The target is a helix-turn-helix transcriptional regulator from Nostocales.

Target sequence: MDHQQILIKAIRESGLTAREISEATGVNESSLSRFMNGKQDLRAGDYFAVLNFLPEEAKNPAKSRLAMDSPVSLKVLIAQATDTEKAEVLFALGHLFLKEHKNTEAVDLLPAAS

Starting minibinder: SIKMIEKQLDFLAQVLDLAEQVADWNVREYKDNPNSPEKQEKYAKQYKEAMKIREYVQKQYDKLEARKAALEAQ

This is the structural model for those sequences.
């Protein structure tokens, strides 16, 4: 499952509309609607802004898929990103995967480690 | 599994590379704005945050490598 399908699936599982997400994140509603229909990709910063907004029930499966899905890579996701967008992605990843001062262990990236 | 750990190590390595790129970019922007204390403060802060993320991710990478080594020894 590629990065686009991961987020599209998470948005659908969340039950949120493109309008609700757009209002909360500032991501352009038309761009988000076309993304959800598979018509275009999101800028890397917008991608992670949407992901971070989703409720935990939708967000957590998407985090696991991004970390563990074989065809998805961070390099592919940020291939067209500007330096500003790369910084936005890095800080979003820090928030998404690393808990604040309570420390997030690598276990969050290893849901079925044995 | 070892294969799952290897995929996670690859992802963390990409995050480390991204953190280094962001840190380097902020160093360049800091140097390019010698007469703007406000911009220099912004870029120094972003540099420190990028390096903090890099340090944390490096620790997780090392833990995961150790876990892989332990599994390979079984």
């Amino acid at each position: 499952m590629d990065h686009q399908q991961i987020l599209i699936k998470a948005i659908r599982e969340s039950g949120l509309t493109a309008r609700e997400i757009s209002e909360a994140t500032g991501v352009n509603e038309s761009s988000l609607s076309r993304f959800m229909n598979g018509k275009q990709d999101l800028r890397a910063g917008d991608y992670f802004a949407v992901l971070n907004f989703l409720p935990e029930e939708a967000k957590n499966p998407a985090k696991s898929r991004l970390a563990m899905d074989s065809p998805v890579s961070l390099k592919v996701l940020i291939a067209q990103a500007t330096d500003t967008e790369k910084a936005e992605v890095l800080f979003a990843l820090g928030h998404l995967f690393l808990k604040e001062h309570k420390n997030t262990e690598a276990v969050d990236l290893l849901p079925a480690a044995s | 599994s070892i294969k799952m750990i290897e995929k996670q190590l690859d992802f963390l390595a990409q995050v480390l590379d991204l953190a280094e790129q962001v840190a380097d970019w902020n160093v360049r922007e800091y140097k390019d704005n010698p007469n703007s204390p406000e911009k220099q403060e912004k870029y120094a802060k972003q540099y420190k945050e990028a390096m903090k993320i890099r340090e944390y991710v490096q620790k997780q990478y090392d833990k995961l490598e150790a876990r892989k080594a332990a599994l390979e020894a079984q």

All structures and outcomes here are computed predictions, and none has been checked by experiment.

The first trial is L18M/A50H/Q60R. On the binder's first helix, Leu18 rests against target Leu74, Lys86, Val89 and Leu90. On its second, Ala50 grazes target Leu90 and Phe91, and Gln60 hydrogen-bonds to the backbone of target Ala106. When introduced together, these replacements are predicted to impair binding severely. No reliable pose emerges, and the blame cannot be apportioned. The starting design remains the template, the best design so far, on which each trial builds.

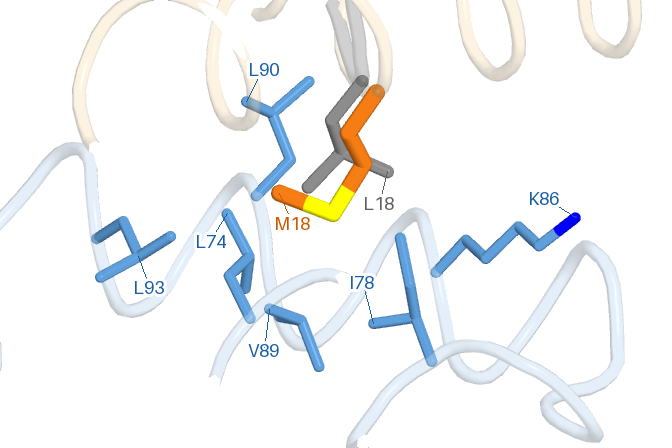
L18M near target Leu74, Lys86, Val89 and Leu90, with the old side chain gray, the new one orange and target residues blue. Throughout, dashed lines are the polar contacts of just the one model drawn; some don't hold up in repeat predictions, and the text doesn't count them.

Q8D/L18N/Q46R changes binder Leu18 along with Gln8, which touches target Met68, Leu109 and Leu110, and Gln46, which touches target Phe91. By the predictions, it probably weakens binding greatly. Again the complex has no dependable structure. Polar asparagine may suit leucine's greasy surroundings poorly, though the other replacements could contribute.

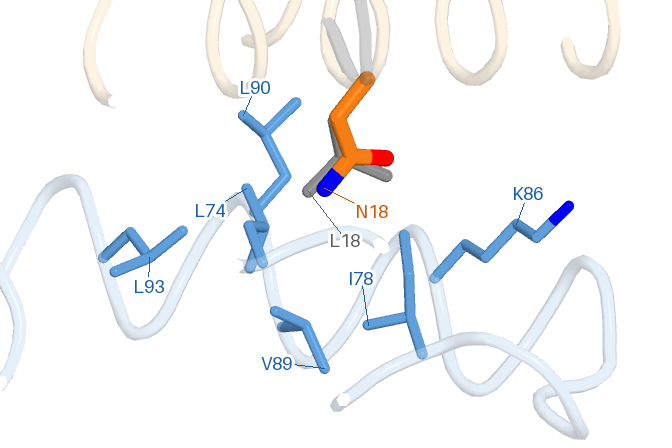
L18N overlaid on the template's pose, near target Leu74, Val89 and Leu90.

V27T alters a first-helix residue with no lasting target contact. In its presence, predicted binding appears unaffected. Threonine also stays clear of the target, and binder Val15 and Leu18 lose touch with target Leu74 at no evident cost.

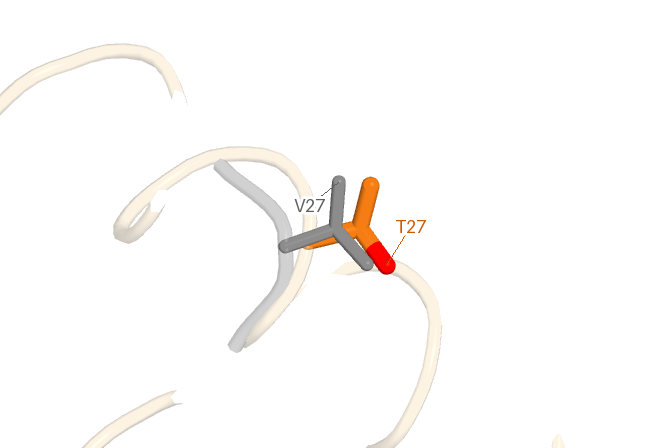
V27T, with no target residue close enough to draw.

S1N changes the binder's N-terminal residue, which lies off the interface. Calculations indicate that it is neutral toward complex formation, presumably because asparagine finds no partner either.

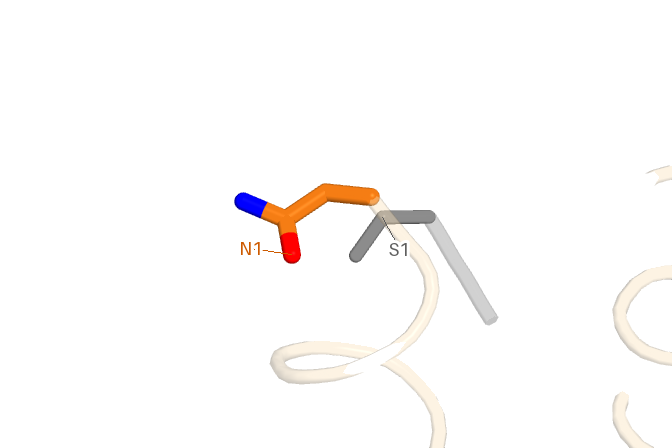
S1N, with no target residue within drawing range.

Q14F replaces a first-helix glutamine that lies against target Leu74 and Lys75 and hydrogen-bonds to their backbone. When introduced into this binder, it is predicted to improve binding. Phenylalanine keeps both neighbors and reaches target Ile78, although binder Val15 and Leu18 let go of target Leu74. The broader nonpolar contact seems to outweigh the lost hydrogen bonds, and Q14F enters the template.

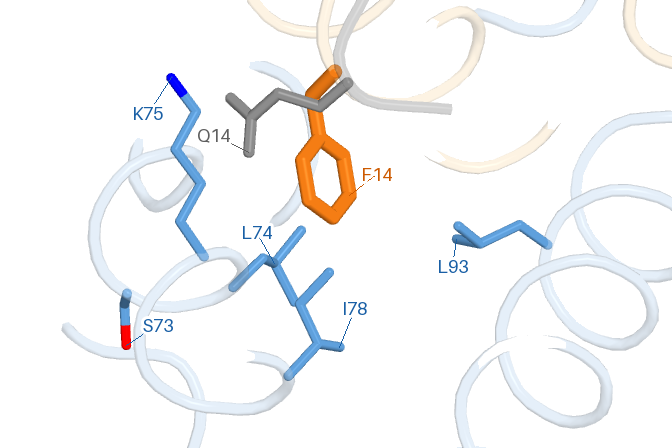
Q14F beside target Leu74, Lys75 and Ile78.

R67T shortens a second-helix residue that only brushes target Ala113. It probably makes no difference to modelled binding. Threonine has no steady contact, suggesting that the arginine contributes little.

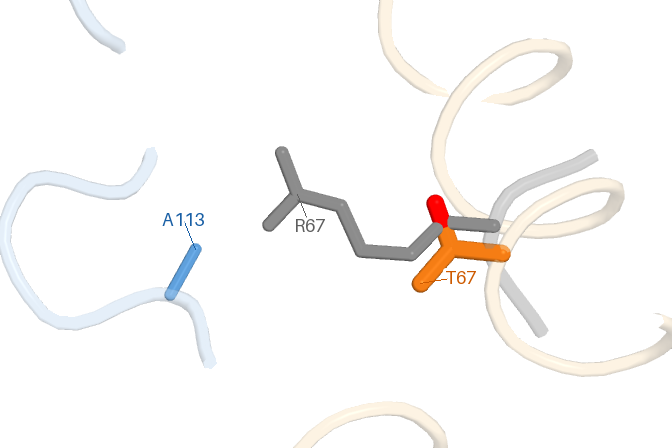
R67T near target Ala113.

F11L removes a first-helix ring nestled against target Ala67, Leu74 and Phe97. With it, computed binding appears diminished. Of those partners leucine retains only Ala67, and binder Gln8 parts from target Met68. The smaller side chain seems unable to span this hydrophobic patch.

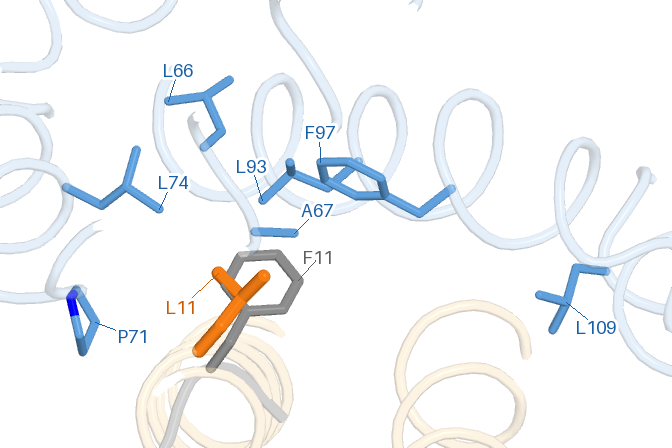
F11L among target Ala67, Leu74 and Phe97.

F11H puts a different ring against the same patch. Calculations indicate that it disfavors complex formation. Histidine hydrogen-bonds to the backbone of target Ala67 and Met68 and touches Pro71, but abandons Leu74 and Phe97. Binder Tyr56 picks up target Phe97, while binder Met4 and Lys7 lose target Met68. Position 11 apparently needs both size and hydrophobicity.

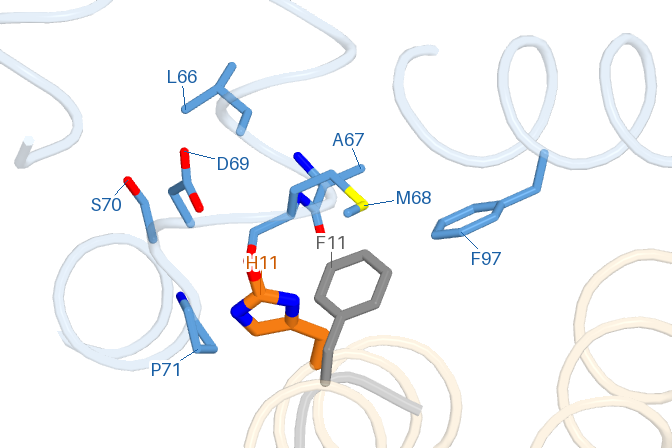
F11H near target Ala67, Met68, Pro71 and Phe97.

L18F enlarges the binder leucine now seated against target Lys86, Val89 and Leu90. Introduced alone, it is predicted to impair binding severely, and no credible pose remains. A rigid ring may not fit here. Since the methionine and asparagine variants also fare badly, albeit with other changes, leucine's particular shape may matter.

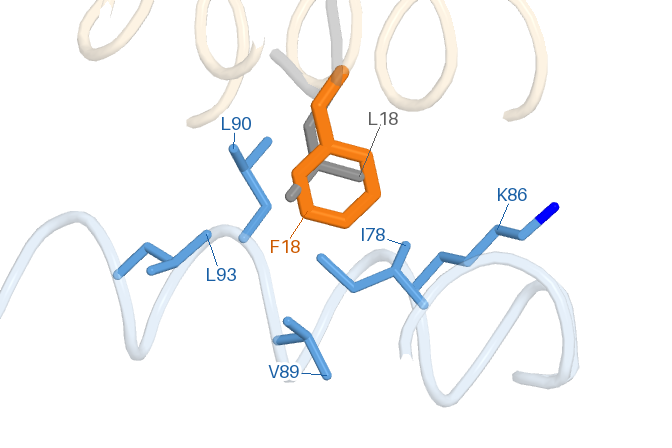
L18F among target Ile78, Lys86, Val89 and Leu90.

K7L/F11L/E49P combines the replacement of binder Phe11 with changes to Lys7, which touches target Met68, and Glu49, which touches target Phe91. The modelling suggests that it probably impairs binding. In a shifted pose, Leu7 meets target Ala67 and Met68, Leu11 keeps only target Phe97, and Pro49 meets target Phe91 and Pro111. F11L is already unfavorable alone, and proline may also strain the second helix.

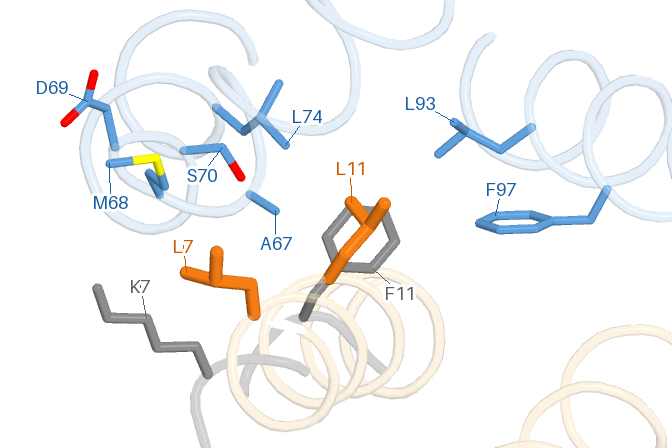
F11L and K7L near target Ala67, Met68 and Phe97.

M4R replaces a methionine early in the first helix that leans on target Met68. In its presence, predicted binding appears unchanged. Arginine keeps the contact, perhaps because its long aliphatic stem can stand in for methionine. The template still carries only Q14F.

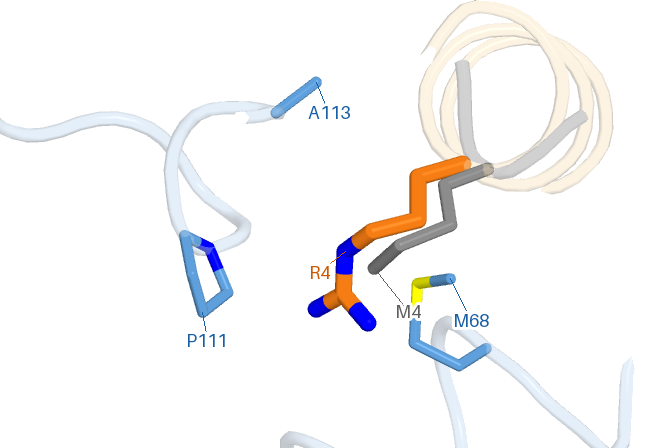
M4R near target Met68, Pro111 and Ala113.

L12E/Y56Q/Q60N changes binder Leu12, which touches target Leu109, Tyr56, which touches target Leu98, and Gln60, which has no steady partner in this template. Calculations indicate that the combination favors complex formation, and it becomes the template. The pose shifts, leaving Glu12 and Asn60 without lasting contacts and Gln56 just skimming target Leu98 and His101. Binder Phe11 also loses target Leu74. These contacts do not explain the gain, and no single replacement can be credited.

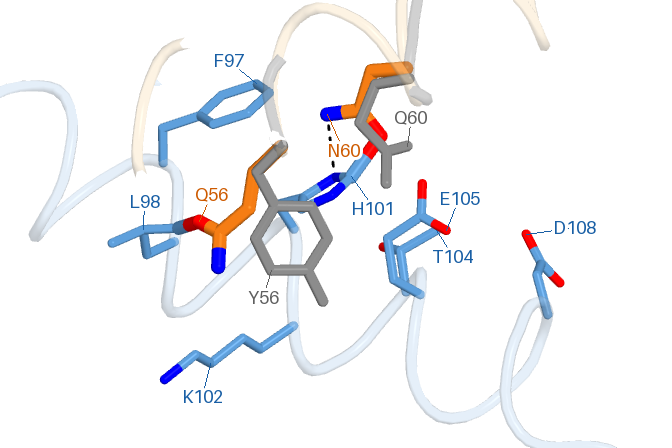
Y56Q and Q60N near target Phe97, Leu98 and His101.

Q8D/E12A/E49W alters binder Gln8, which lies against target Met68, the unengaged Glu12, and Glu49, which lies against target Phe91. When introduced into this binder, the set is expected to impair binding. Asp8 and Ala12 hold no contacts, Trp49 merely keeps target Phe91, and binder Met4 loses target Met68. Loosened packing around that target methionine is a plausible cause.

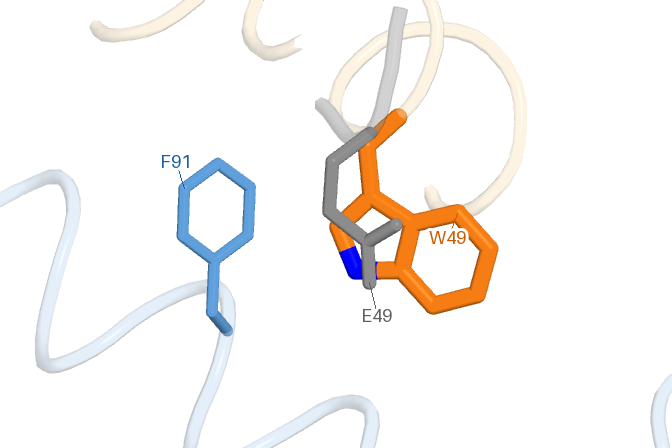
E49W beside target Phe91.

Q46W enlarges another second-helix neighbor of target Phe91. It probably leaves predicted binding as it is. Tryptophan adds target Ala87 and Leu109, and binder Trp25 reaches target Thr84. Extra contacts evidently need not make a better interface, and the template keeps Gln46.

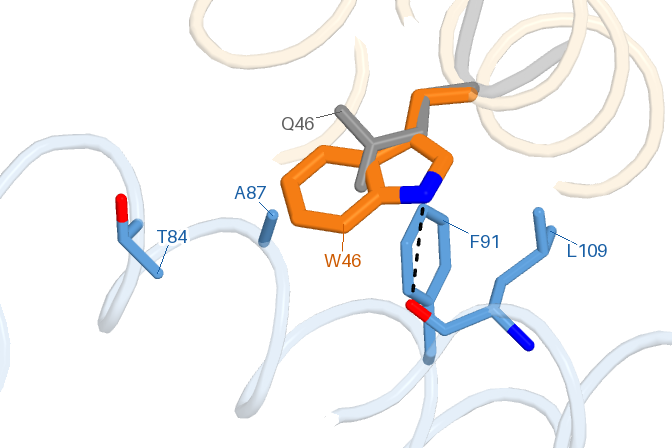
Q46W near target Thr84, Ala87, Phe91 and Leu109, with the old binder overlaid on the new pose.

N60Q restores the original second-helix glutamine in place of an asparagine with no steady contact. In its presence, computed binding appears greatly enhanced, and it joins the template. Gln60 only grazes target Phe97 and Leu98, but the pose shifts. Binder Asp10 forms a salt bridge with target Lys75, and both Asp10 and the backbone of binder Phe11 hydrogen-bond to target Ser70. Some packing on target Met68, Leu74 and Val89 is lost. The benefit seems indirect, arising from new polar anchors on the other helix.

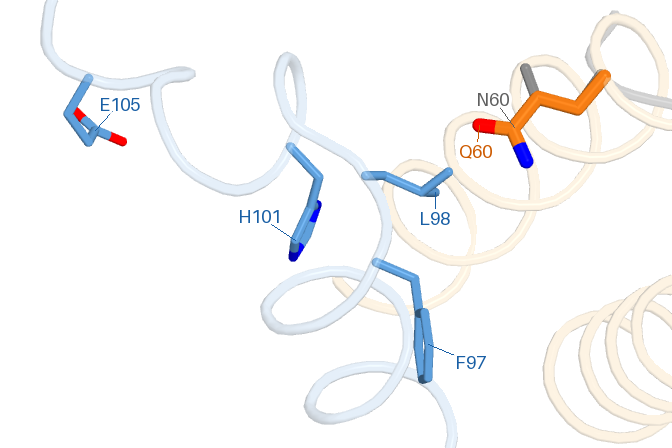
N60Q near target Phe97, Leu98, His101 and Glu105.

F14Q returns glutamine to the position where the binder's ring covers target Lys75 and Ile78. Calculations indicate that it strongly disfavors complex formation. Glutamine hydrogen-bonds to the backbone of target Pro71 and Lys75 but misses Ile78. The pose moves, and binder Asp10 and Phe11 lose their polar links. The ring thus seems both to supply packing and to support the alignment those links need.

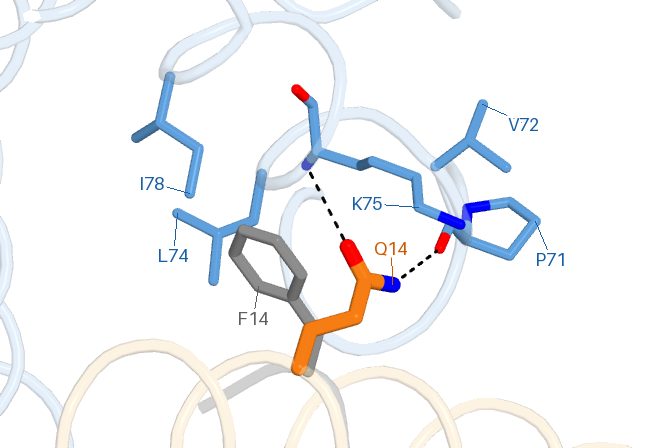
F14Q near target Pro71, Leu74, Lys75 and Ile78.

F11V/V15L/A19L redistributes bulk along the first helix. Binder Phe11 sits against target Leu66, Ala67, Ser70 and Phe97, Val15 lightly touches target Leu90 and Leu93, and Ala19 meets target Leu90. Introduced together, the replacements are predicted to impair binding severely. No trustworthy pose results. Valine may leave a gap while the leucines crowd target Leu90, though these effects cannot be separated.

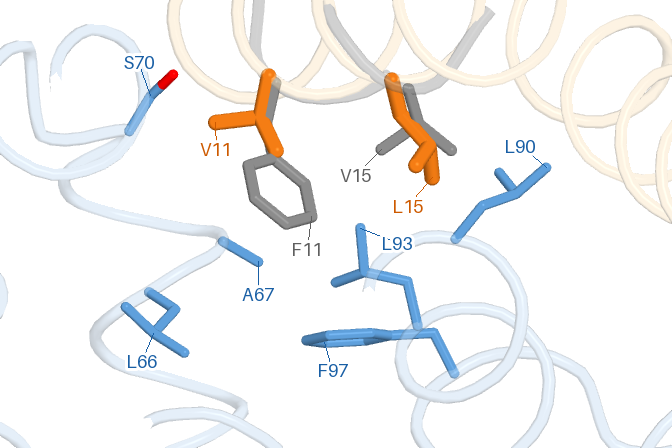
F11V and V15L overlaid on the template's pose, near target Ala67, Leu90, Leu93 and Phe97.

The best design overall carries L12E/Q14F/Y56Q. Its interface is modelled with confidence, and it is predicted to bind far better than the starting design.

Final sequence: SIKMIEKQLDFEAFVLDLAEQVADWNVREYKDNPNSPEKQEKYAKQYKEAMKIREQVQKQYDKLEARKAALEAQ

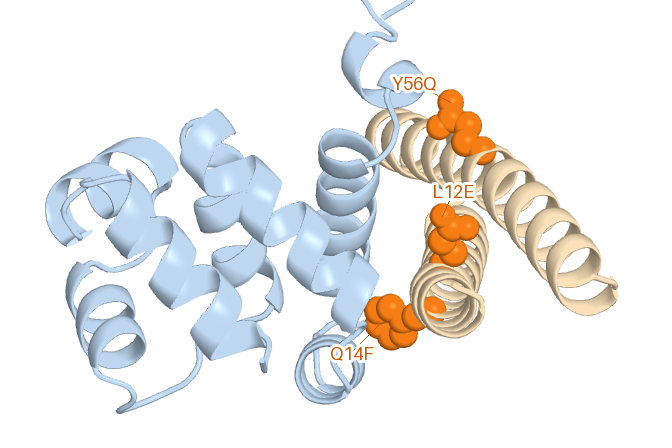
The final complex, with the target pale blue, the binder pale orange and the side chains of L12E/Q14F/Y56Q as orange spheres.

Against this target, the predictions favor a closely fitted hydrophobic face on the binder's first helix. They prefer phenylalanine at position 11, against target Ala67 and Phe97, phenylalanine at 14, against target Lys75 and Ile78, and leucine at 18, against target Ile78, Lys86 and Leu90. Binder Ala19 and Val22 complete the packing around target Leu90, and Met4 covers target Met68. Polar links flank this face, joining binder Asp10 to target Ser70 and Lys75, Gln21 to target Lys86, and Trp25 to target Asp83.

On the second helix, binder Gln46, Glu49, Ile53, Gln56 and Val57 line the target surface around Phe91, Leu98 and His101, and glutamine is favored over asparagine at 60 despite scant contact. The predictions argue against smaller or more polar residues at 11, glutamine at 14 and phenylalanine at 18. Aspartate at 8, proline or tryptophan at 49 and added bulk at 15 and 19 are also suspect, though seen only in combination.